Designing an antibody Fv against Mycobacterium tuberculosis WhiB4

The target is the transcriptional regulator WhiB4: MSGTRPAARRTNLTAAQNVVRSVDAEERIAWVSKALCRTTDPDELFVRGAAQRKAAVICRHCPVMQECAADALDNKVEFGVWGGMTERQRRALLKQHPEVVSWSDYLEKRKRRTGTAG

The starting heavy and light chains, each numbered sequentially, are: VH: QVQLQQSGPRLVRPSQTLSLTCAISGDSVSKPGNAWSWIRQSPSRGLEWLGRTYYYSKWQNDYAVSVKSRITVNPDTSRNQFTLQLNSVTPEDTALYYCARGRGLFQPFYTRFDYWGQGTLVTVSS VL: QSALTQPASVSGSPGQSITISCTGTSSDVGKGDFVSWYQQHPDKAPKVLLYEVSKRPSGVSSRFSGSKSGNTASLTISGLQAEDQADYHCSSLDSKALVVFGGGTKLTVL

Predicted complex (target, then binder):
Amino acid sequence: MSGTRPAARRTNLTAAQNVVRSVDAEERIAWVSKALCRTTDPDELFVRGAAQRKAAVICRHCPVMQECAADALDNKVEFGVWGGMTERQRRALLKQHPEVVSWSDYLEKRKRRTGTAG
Amino acid sequence: QVQLQQSGPRLVRPSQTLSLTCAISGDSVSKPGNAWSWIRQSPSRGLEWLGRTYYYSKWQNDYAVSVKSRITVNPDTSRNQFTLQLNSVTPEDTALYYCARGRGLFQPFYTRFDYWGQGTLVTVSS
Amino acid sequence: QSALTQPASVSGSPGQSITISCTGTSSDVGKGDFVSWYQQHPDKAPKVLLYEVSKRPSGVSSRFSGSKSGNTASLTISGLQAEDQADYHCSSLDSKALVVFGGGTKLTVL
């Protein structure tokens, strides 16, 4: 990472110091079980820099790509490829949309407006 | 090759704190995709997961309900190790204690324990 | 926490196939695909055999296979060999994504 700093302090997650999204754990267990990358060596998705574009290919056909993307944005994950997005892409989205409280809701609403099943 | 080397006292008196250390070589305590757990084993209870620490945006901890009020698991990045503190021990805490690396992509789902320490038999007795 | 239920012991003869069960609830074994299996020989740390129900790490014999139906996961050992005599443990995530283990199963090879 060429000088990238950790996310700004305004990205505090509820219960981040304890158990992130513990209330939603059963829901996360269910969708994570369907992720195509779950059996991939974590080192292949925690690559840095330009290699992230190649690593994102595994997400192309993932049935839970949107859930994965929303989870990474909602938890303000700094490192790795998630939901087909690089670290840079997630930082840009978070900066452009500081008003978004739930990326899960945001992405669902976009999906409904485009006529995709929701 | 990843290796986990345990150290710490083997005899602890009731009401005191049990402290164990797990030193890591061939890997980093802060590396994404790793979580670092303590697991104990006794003849009457089998394997019992106690808790973990891992880095995900910041250091996180998860503890088993049965010990949550008494346990702390801390990373030490400068020494590349992690520790167990279990307060107010009783003879029921007598067990063989293991440290283990859990692997996983999605926090907190670090369910493949692929490297284990050698084990430390801790006896809690007066 | 809900303990996962395993038979206390199973036995088989060389060459047979045997199956060890691991039964939980719809909130743990039945919820996701985070069941792991460990083999433990006397005086040794556990060794992972399977993770995510059926995935085998490199170096684990294909004689070990795993499956899940409803709230019960199963470890099957085909072509039973003397060195398979050991304790076998299952694990899963509970409803809070904390790790729970089964009680363990002692396999005796006759």

All structures and binding effects described here are computed predictions, not laboratory measurements.

In round 1, do heavy Arg103Val, light Phe34Val and light Lys55His undermine what the starting design, our reference, does well?

Result: Yes, predicted binding falls, and the reference stays. Heavy Arg103 in CDR-H3 originally forms salt bridges with target Asp41 and Asp43, while light Phe34 and Lys55 rest against target Val32 and Thr39, respectively. Valine cannot pair with acids, a plausible cost, but the variant cannot be placed reliably on the target, so the cause is uncertain.

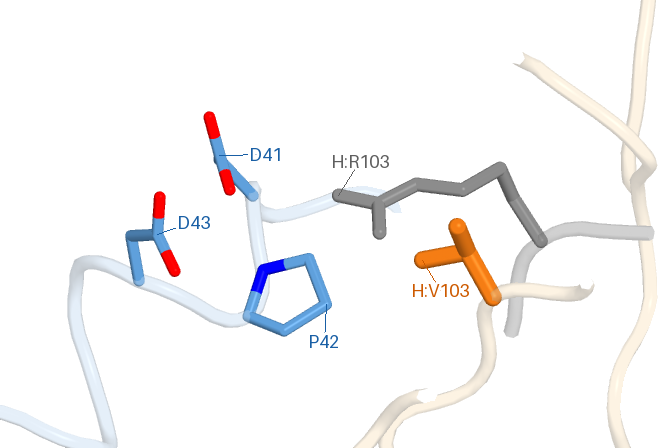
Heavy Arg103Val beside target Asp41, Pro42 and Asp43, with the old side chain gray, the new one orange and target residues blue. The close-ups each come from a single predicted structure, whose polar contacts are dashed; the text follows the consensus of the predictions, so the two can differ.

In round 2, do heavy Asn61Ser, heavy Leu105Met and light Ser95Lys reduce binding?

Result: No, they increase predicted binding, and all three enter the reference. In CDR-H3, heavy Met105 keeps leucine's contacts with target Cys37, Pro42, Leu45 and Trp82 and also reaches Phe46. Light Lys95 in CDR-L3 settles against target Glu26, while heavy Ser61 in CDR-H2 makes no lasting contact. Fuller hydrophobic packing and a positive charge near an acid may both help.

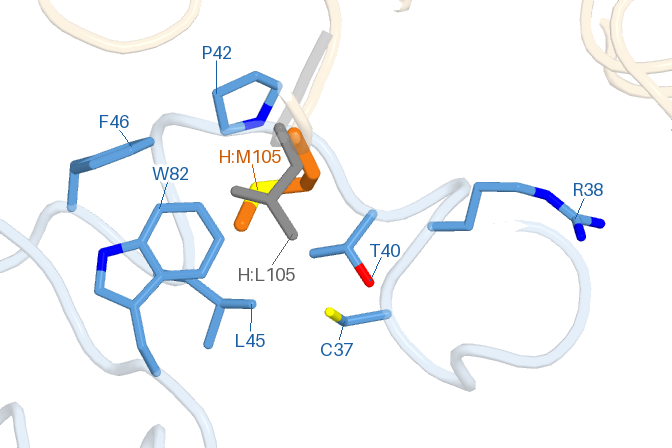
Heavy Leu105Met among target Cys37, Pro42, Leu45, Phe46 and Trp82.

In round 3, do heavy Gly33Ala, heavy Tyr56Phe and light Lys31Gly leave binding intact?

Result: Yes, predicted binding is essentially untouched, and the reference stays. Without its hydroxyl, heavy Phe56 in CDR-H2 loses a hydrogen bond to target Asp71, though it gains target Val23 and Arg28. Heavy Ala33 in CDR-H1 meets target Pro42 and Phe46, while light Gly31 in CDR-L1 nearly lets go of target Ile29. Gains and losses may cancel.

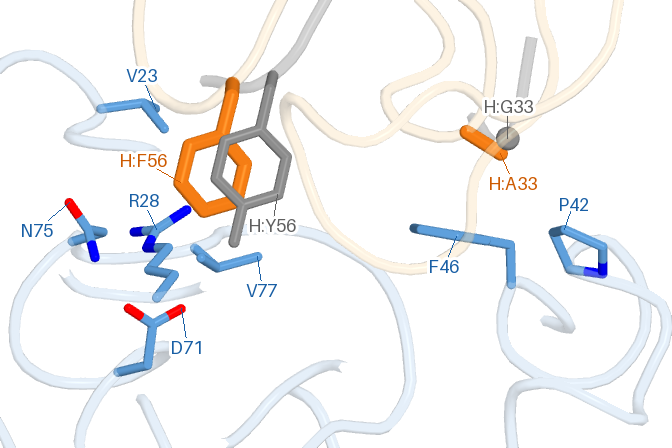
Heavy Tyr56Phe and Gly33Ala with target Val23, Arg28, Pro42, Phe46 and Asp71.

In round 4, how do heavy Met105Phe and light Lys95Ser affect complex formation?

Result: It is predicted to be about the same, so neither is kept. Heavy Phe105 covers the same target residues as methionine, suggesting that this hydrophobic patch accepts a ring. Light Ser95 only grazes target Glu26 and its surroundings.

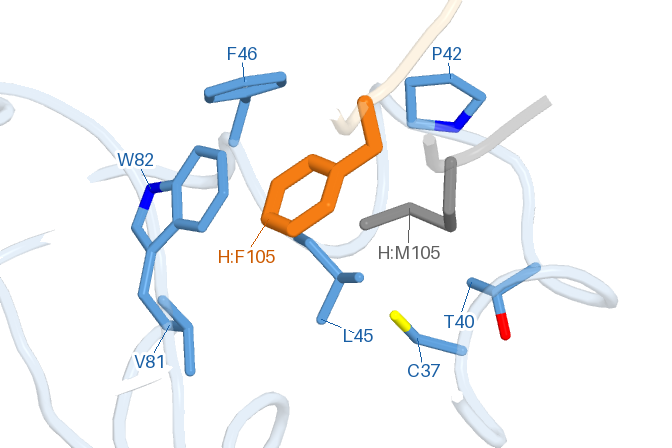
Heavy Met105Phe among target Cys37, Pro42, Leu45, Phe46 and Trp82.

In round 5, would we regret ordering heavy Gly33Ala, Met105Leu and Phe109Trp?

Result: Probably a little, as predicted binding is slightly worse, and the reference stays. Heavy Leu105 gives up target Leu45, Phe46 and Trp82 here. Heavy Ala33 touches target Phe46, and heavy Trp109 in CDR-H3 adds target Ala25 to Arg28, Ile29 and Val32. These gains may not repay the thinner hydrophobic packing.

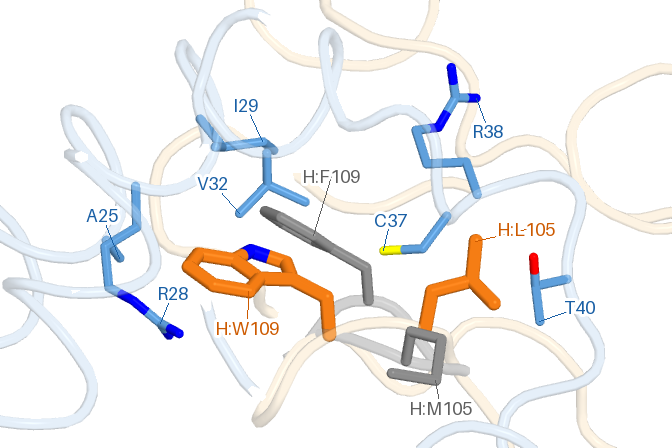
Heavy Met105Leu and Phe109Trp with target Ala25, Arg28, Ile29, Val32 and Cys37.

In round 6, can anyone tell me whether heavy Met105Pro, Phe106His and Phe109Ala lose or gain affinity?

Result: Neither, by prediction, and the reference stays. All three CDR-H3 positions shed contacts. Heavy Pro105 meets only target Cys37 and Arg38, and heavy Ala109 just brushes target Val32. Heavy His106 retains target Trp31, Val32 and Trp82 but loses Ala35, Cys37, Arg38 and Cys68. Despite some new packing elsewhere, the contacts do not explain why this costs so little.

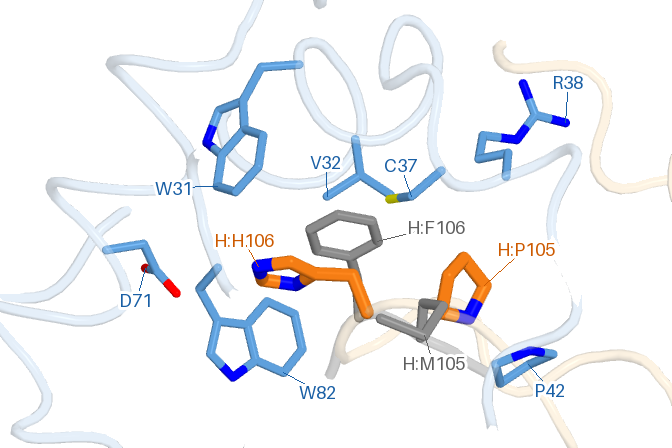
Heavy Phe106His and Met105Pro with target Trp31, Val32, Cys37, Arg38 and Trp82.

In round 7, does heavy Phe109Tyr undermine what the reference does well?

Result: No, it builds on it, slightly improving predicted binding, and is carried forward. The ring still lies against target Arg28, Ile29 and Val32, and now also hydrogen-bonds to Arg28. Tyrosine adds only a hydroxyl, so that bond is a reasonable explanation for the small gain.

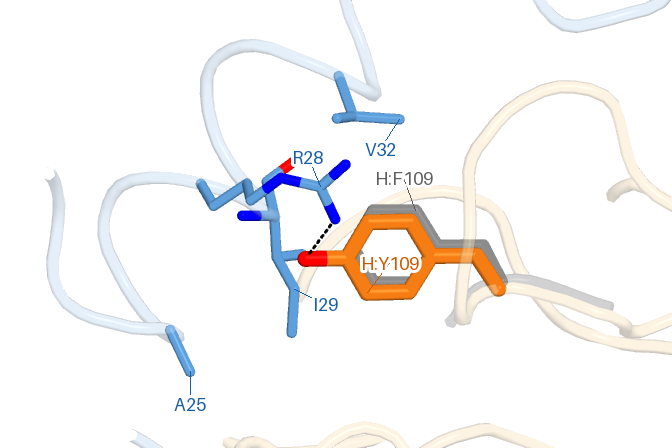
Heavy Phe109Tyr beside target Ala25, Arg28, Ile29 and Val32.

In round 8, do heavy Gly33Ala and Phe106His reduce binding?

Result: No, predicted binding holds, and the reference is unchanged. Heavy Ala33 picks up target Phe46. Heavy His106 again covers less than phenylalanine but keeps target Trp31, Val32 and Trp82, suggesting that a smaller, more polar ring suffices beside these tryptophans.

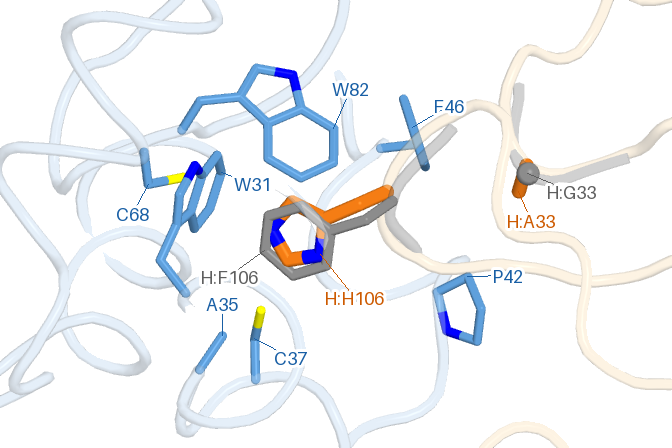
Heavy Phe106His and Gly33Ala with target Trp31, Pro42, Phe46 and Trp82.

In round 9, do heavy Met105Trp, heavy Gln107Leu and light Lys95Arg leave binding intact?

Result: No, they impair predicted binding and are dropped. Heavy Trp105 gains target Val81 but loses Arg38 and Pro42. Heavy Leu107 in CDR-H3 keeps its backbone hydrogen bond to target Arg28, and light Arg95 makes one to target Glu26. Elsewhere, heavy Tyr55 and Tyr109 lose hydrogen bonds to target Glu78 and Arg28, perhaps because the bulky indole shifts the fit.

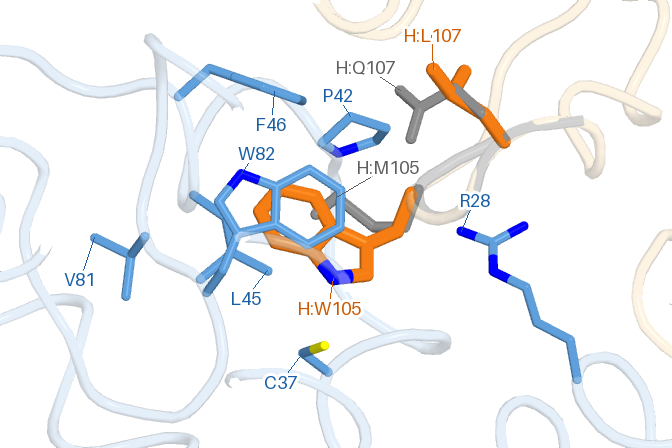
Heavy Met105Trp and Gln107Leu with target Arg28, Pro42, Phe46, Val81 and Trp82.

In round 10, what do you expect heavy Tyr56Phe, Met105Trp and Tyr109Pro to do to complex formation?

Result: It is predicted to be strongly disfavoured, and the reference stays. No dependable bound structure emerges. The substitutions remove the tyrosines that hydrogen-bond to target Asp71 and Arg28, while adding bulk and a backbone constraint to CDR-H3. Any of these could contribute.

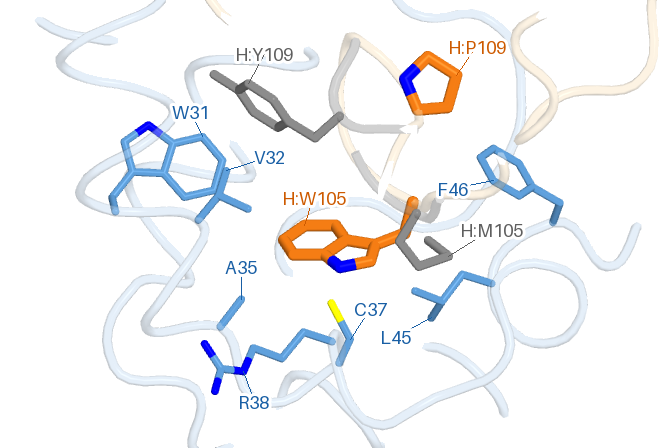
Heavy Met105Trp and Tyr109Pro with target Trp31, Val32, Cys37, Leu45 and Phe46.

In round 11, would we regret ordering heavy Met105Phe, heavy Gln107Pro and light Lys55Arg?

Result: No, predicted binding improves, and this becomes the reference. Heavy Phe105 sits against target Cys37, Leu45, Phe46 and Trp82. Heavy Pro107 preserves the backbone bond to target Arg28 and may stiffen the loop, while light Arg55 in CDR-L2 adds a hydrogen bond to target Thr39. Heavy Phe105 also appears in the neutral round 4, so its companions may matter more, though neither is tested alone.

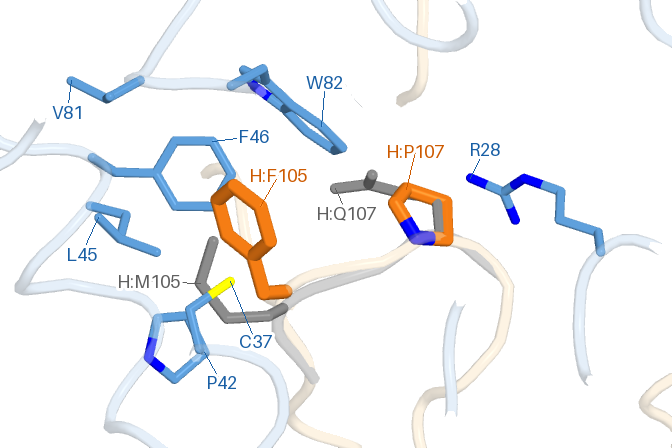
Heavy Met105Phe and Gln107Pro with target Arg28, Cys37, Leu45, Phe46 and Trp82.

In round 12, could you tell me whether heavy Phe106His with Tyr109Gly loses or gains affinity?

Result: It gains predicted affinity, and both are kept. Heavy His106 holds target Trp31, Val32, Cys68 and Trp82, while heavy Gly109 surrenders the packing against target Arg28, Ile29 and Val32. New contacts appear in CDR-H2, where heavy Tyr56 and Gln60 engage target Val19 and heavy Ser57 meets target Val77. Less bulk in CDR-H3 may let the antibody settle differently.

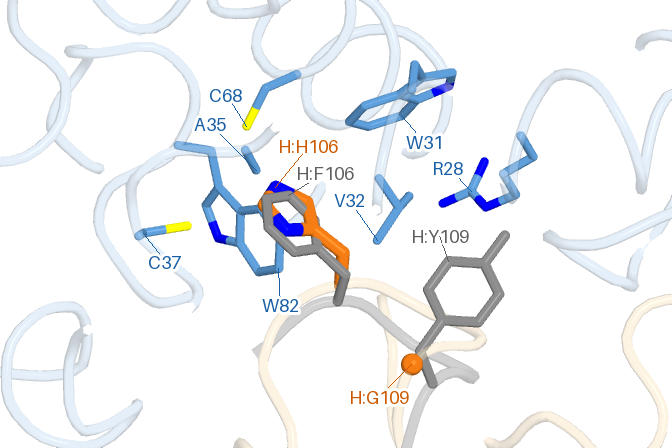
Heavy Phe106His and Tyr109Gly with target Arg28, Trp31, Val32, Cys68 and Trp82.

In round 13, does light Ala97Phe undermine the reference's strengths?

Result: Yes, predicted binding falls sharply, and it is rejected. In CDR-L3, alanine touches target Ile29, whereas phenylalanine also reaches Val20, Ala25 and Arg28. Yet the CDR-H2 contacts gained in round 12 vanish. The ring may act as a wedge, adding local contact while disturbing the wider fit.

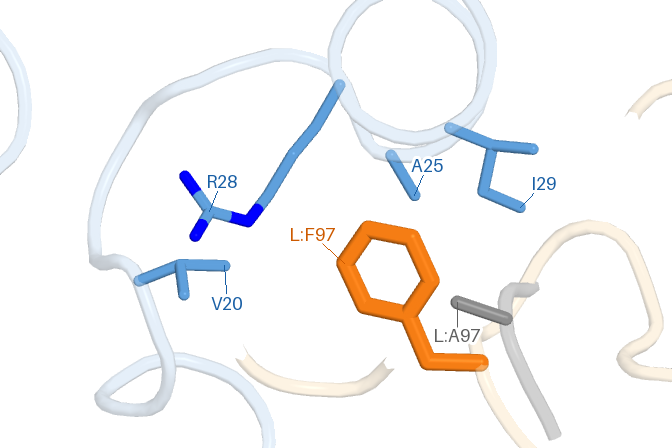
Light Ala97Phe beside target Val20, Ala25, Arg28 and Ile29.

In round 14, do heavy Phe105Trp and light Lys31Gly reduce binding?

Result: Yes, they greatly reduce predicted binding, and the reference stays. Heavy Trp105 extends to target Gly80 and Val81, but heavy Tyr56 and Gln60 lose target Val19. Light Gly31 forfeits a salt bridge to target Glu26, which the lysine is not making when the same substitution is tolerated in round 3. Crowding, lost charge pairing or both could be responsible.

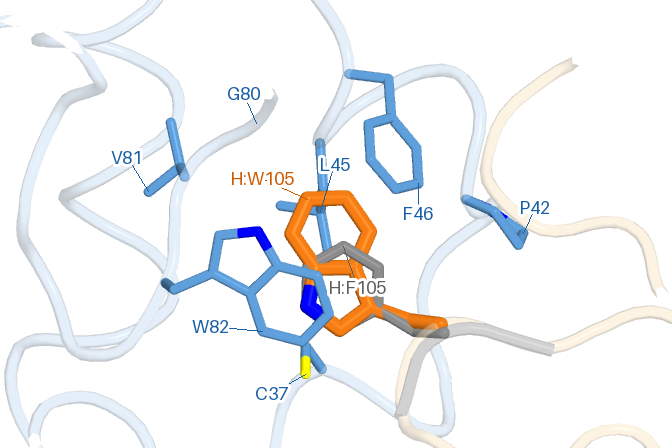
Heavy Phe105Trp among target Cys37, Leu45, Phe46, Gly80, Val81 and Trp82.

In round 15, do heavy Pro107Ala and light Ala97Phe leave binding intact?

Result: No, they severely impair predicted binding, and neither is kept. Heavy Ala107 retains the backbone bond to target Arg28 but loses proline's contact with target Val19. Light Phe97 adds target Arg28, and the same CDR-H2 contacts disappear as in round 13. The phenylalanine alone could account for the drop, so the cost of losing proline is unclear.

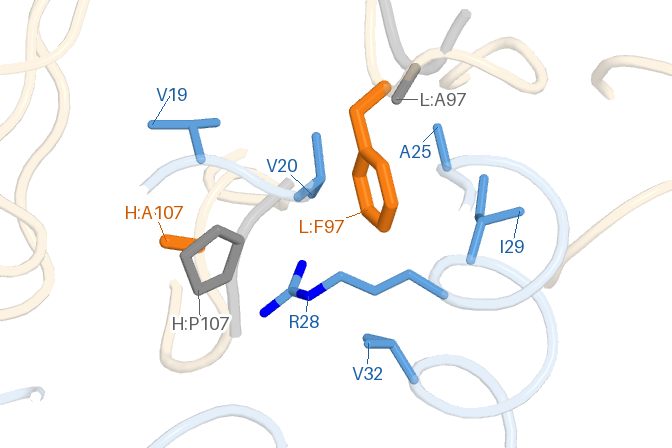
Light Ala97Phe and heavy Pro107Ala with target Val19, Arg28 and Ile29.

The best design overall comes from round 12 and is predicted to bind far better than the start. It carries heavy Asn61Ser, Leu105Phe, Phe106His, Gln107Pro and Phe109Gly, with light Lys55Arg and Ser95Lys.

Its sequences are: VH: QVQLQQSGPRLVRPSQTLSLTCAISGDSVSKPGNAWSWIRQSPSRGLEWLGRTYYYSKWQSDYAVSVKSRITVNPDTSRNQFTLQLNSVTPEDTALYYCARGRGFHPPGYTRFDYWGQGTLVTVSS VL: QSALTQPASVSGSPGQSITISCTGTSSDVGKGDFVSWYQQHPDKAPKVLLYEVSRRPSGVSSRFSGSKSGNTASLTISGLQAEDQADYHCSSLDKKALVVFGGGTKLTVL

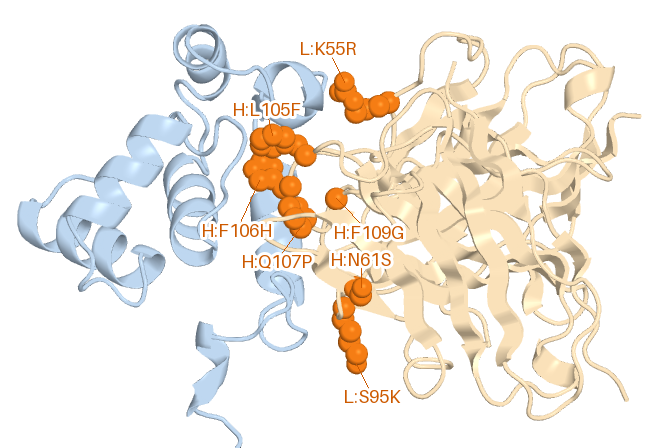
The final complex, with the target pale blue, the binder pale orange and side chains that differ from the start as orange spheres.

So what does WhiB4 want from a binder? The predictions favour phenylalanine or methionine at heavy 105, against target Cys37, Pro42, Leu45, Phe46 and Trp82, and histidine or phenylalanine at heavy 106, beside target Trp31 and Trp82. The favoured loop has proline at heavy 107, its backbone bonded to target Arg28, and needs no side chain at heavy 109. Alongside it, heavy Tyr56 and Gln60 hold target Val19.

Around this core, the predictions favour complementary charges: heavy Arg103 facing target Asp41 and Asp43, heavy Lys31 facing target Asp43, light Lys31 facing target Glu26, and light Asp33 and Glu52 facing target Arg38. They favour keeping light 97 small, with phenylalanine there the clearest thing to avoid. They also lean against tryptophan at heavy 105 and proline at heavy 109, although both appear only alongside other substitutions.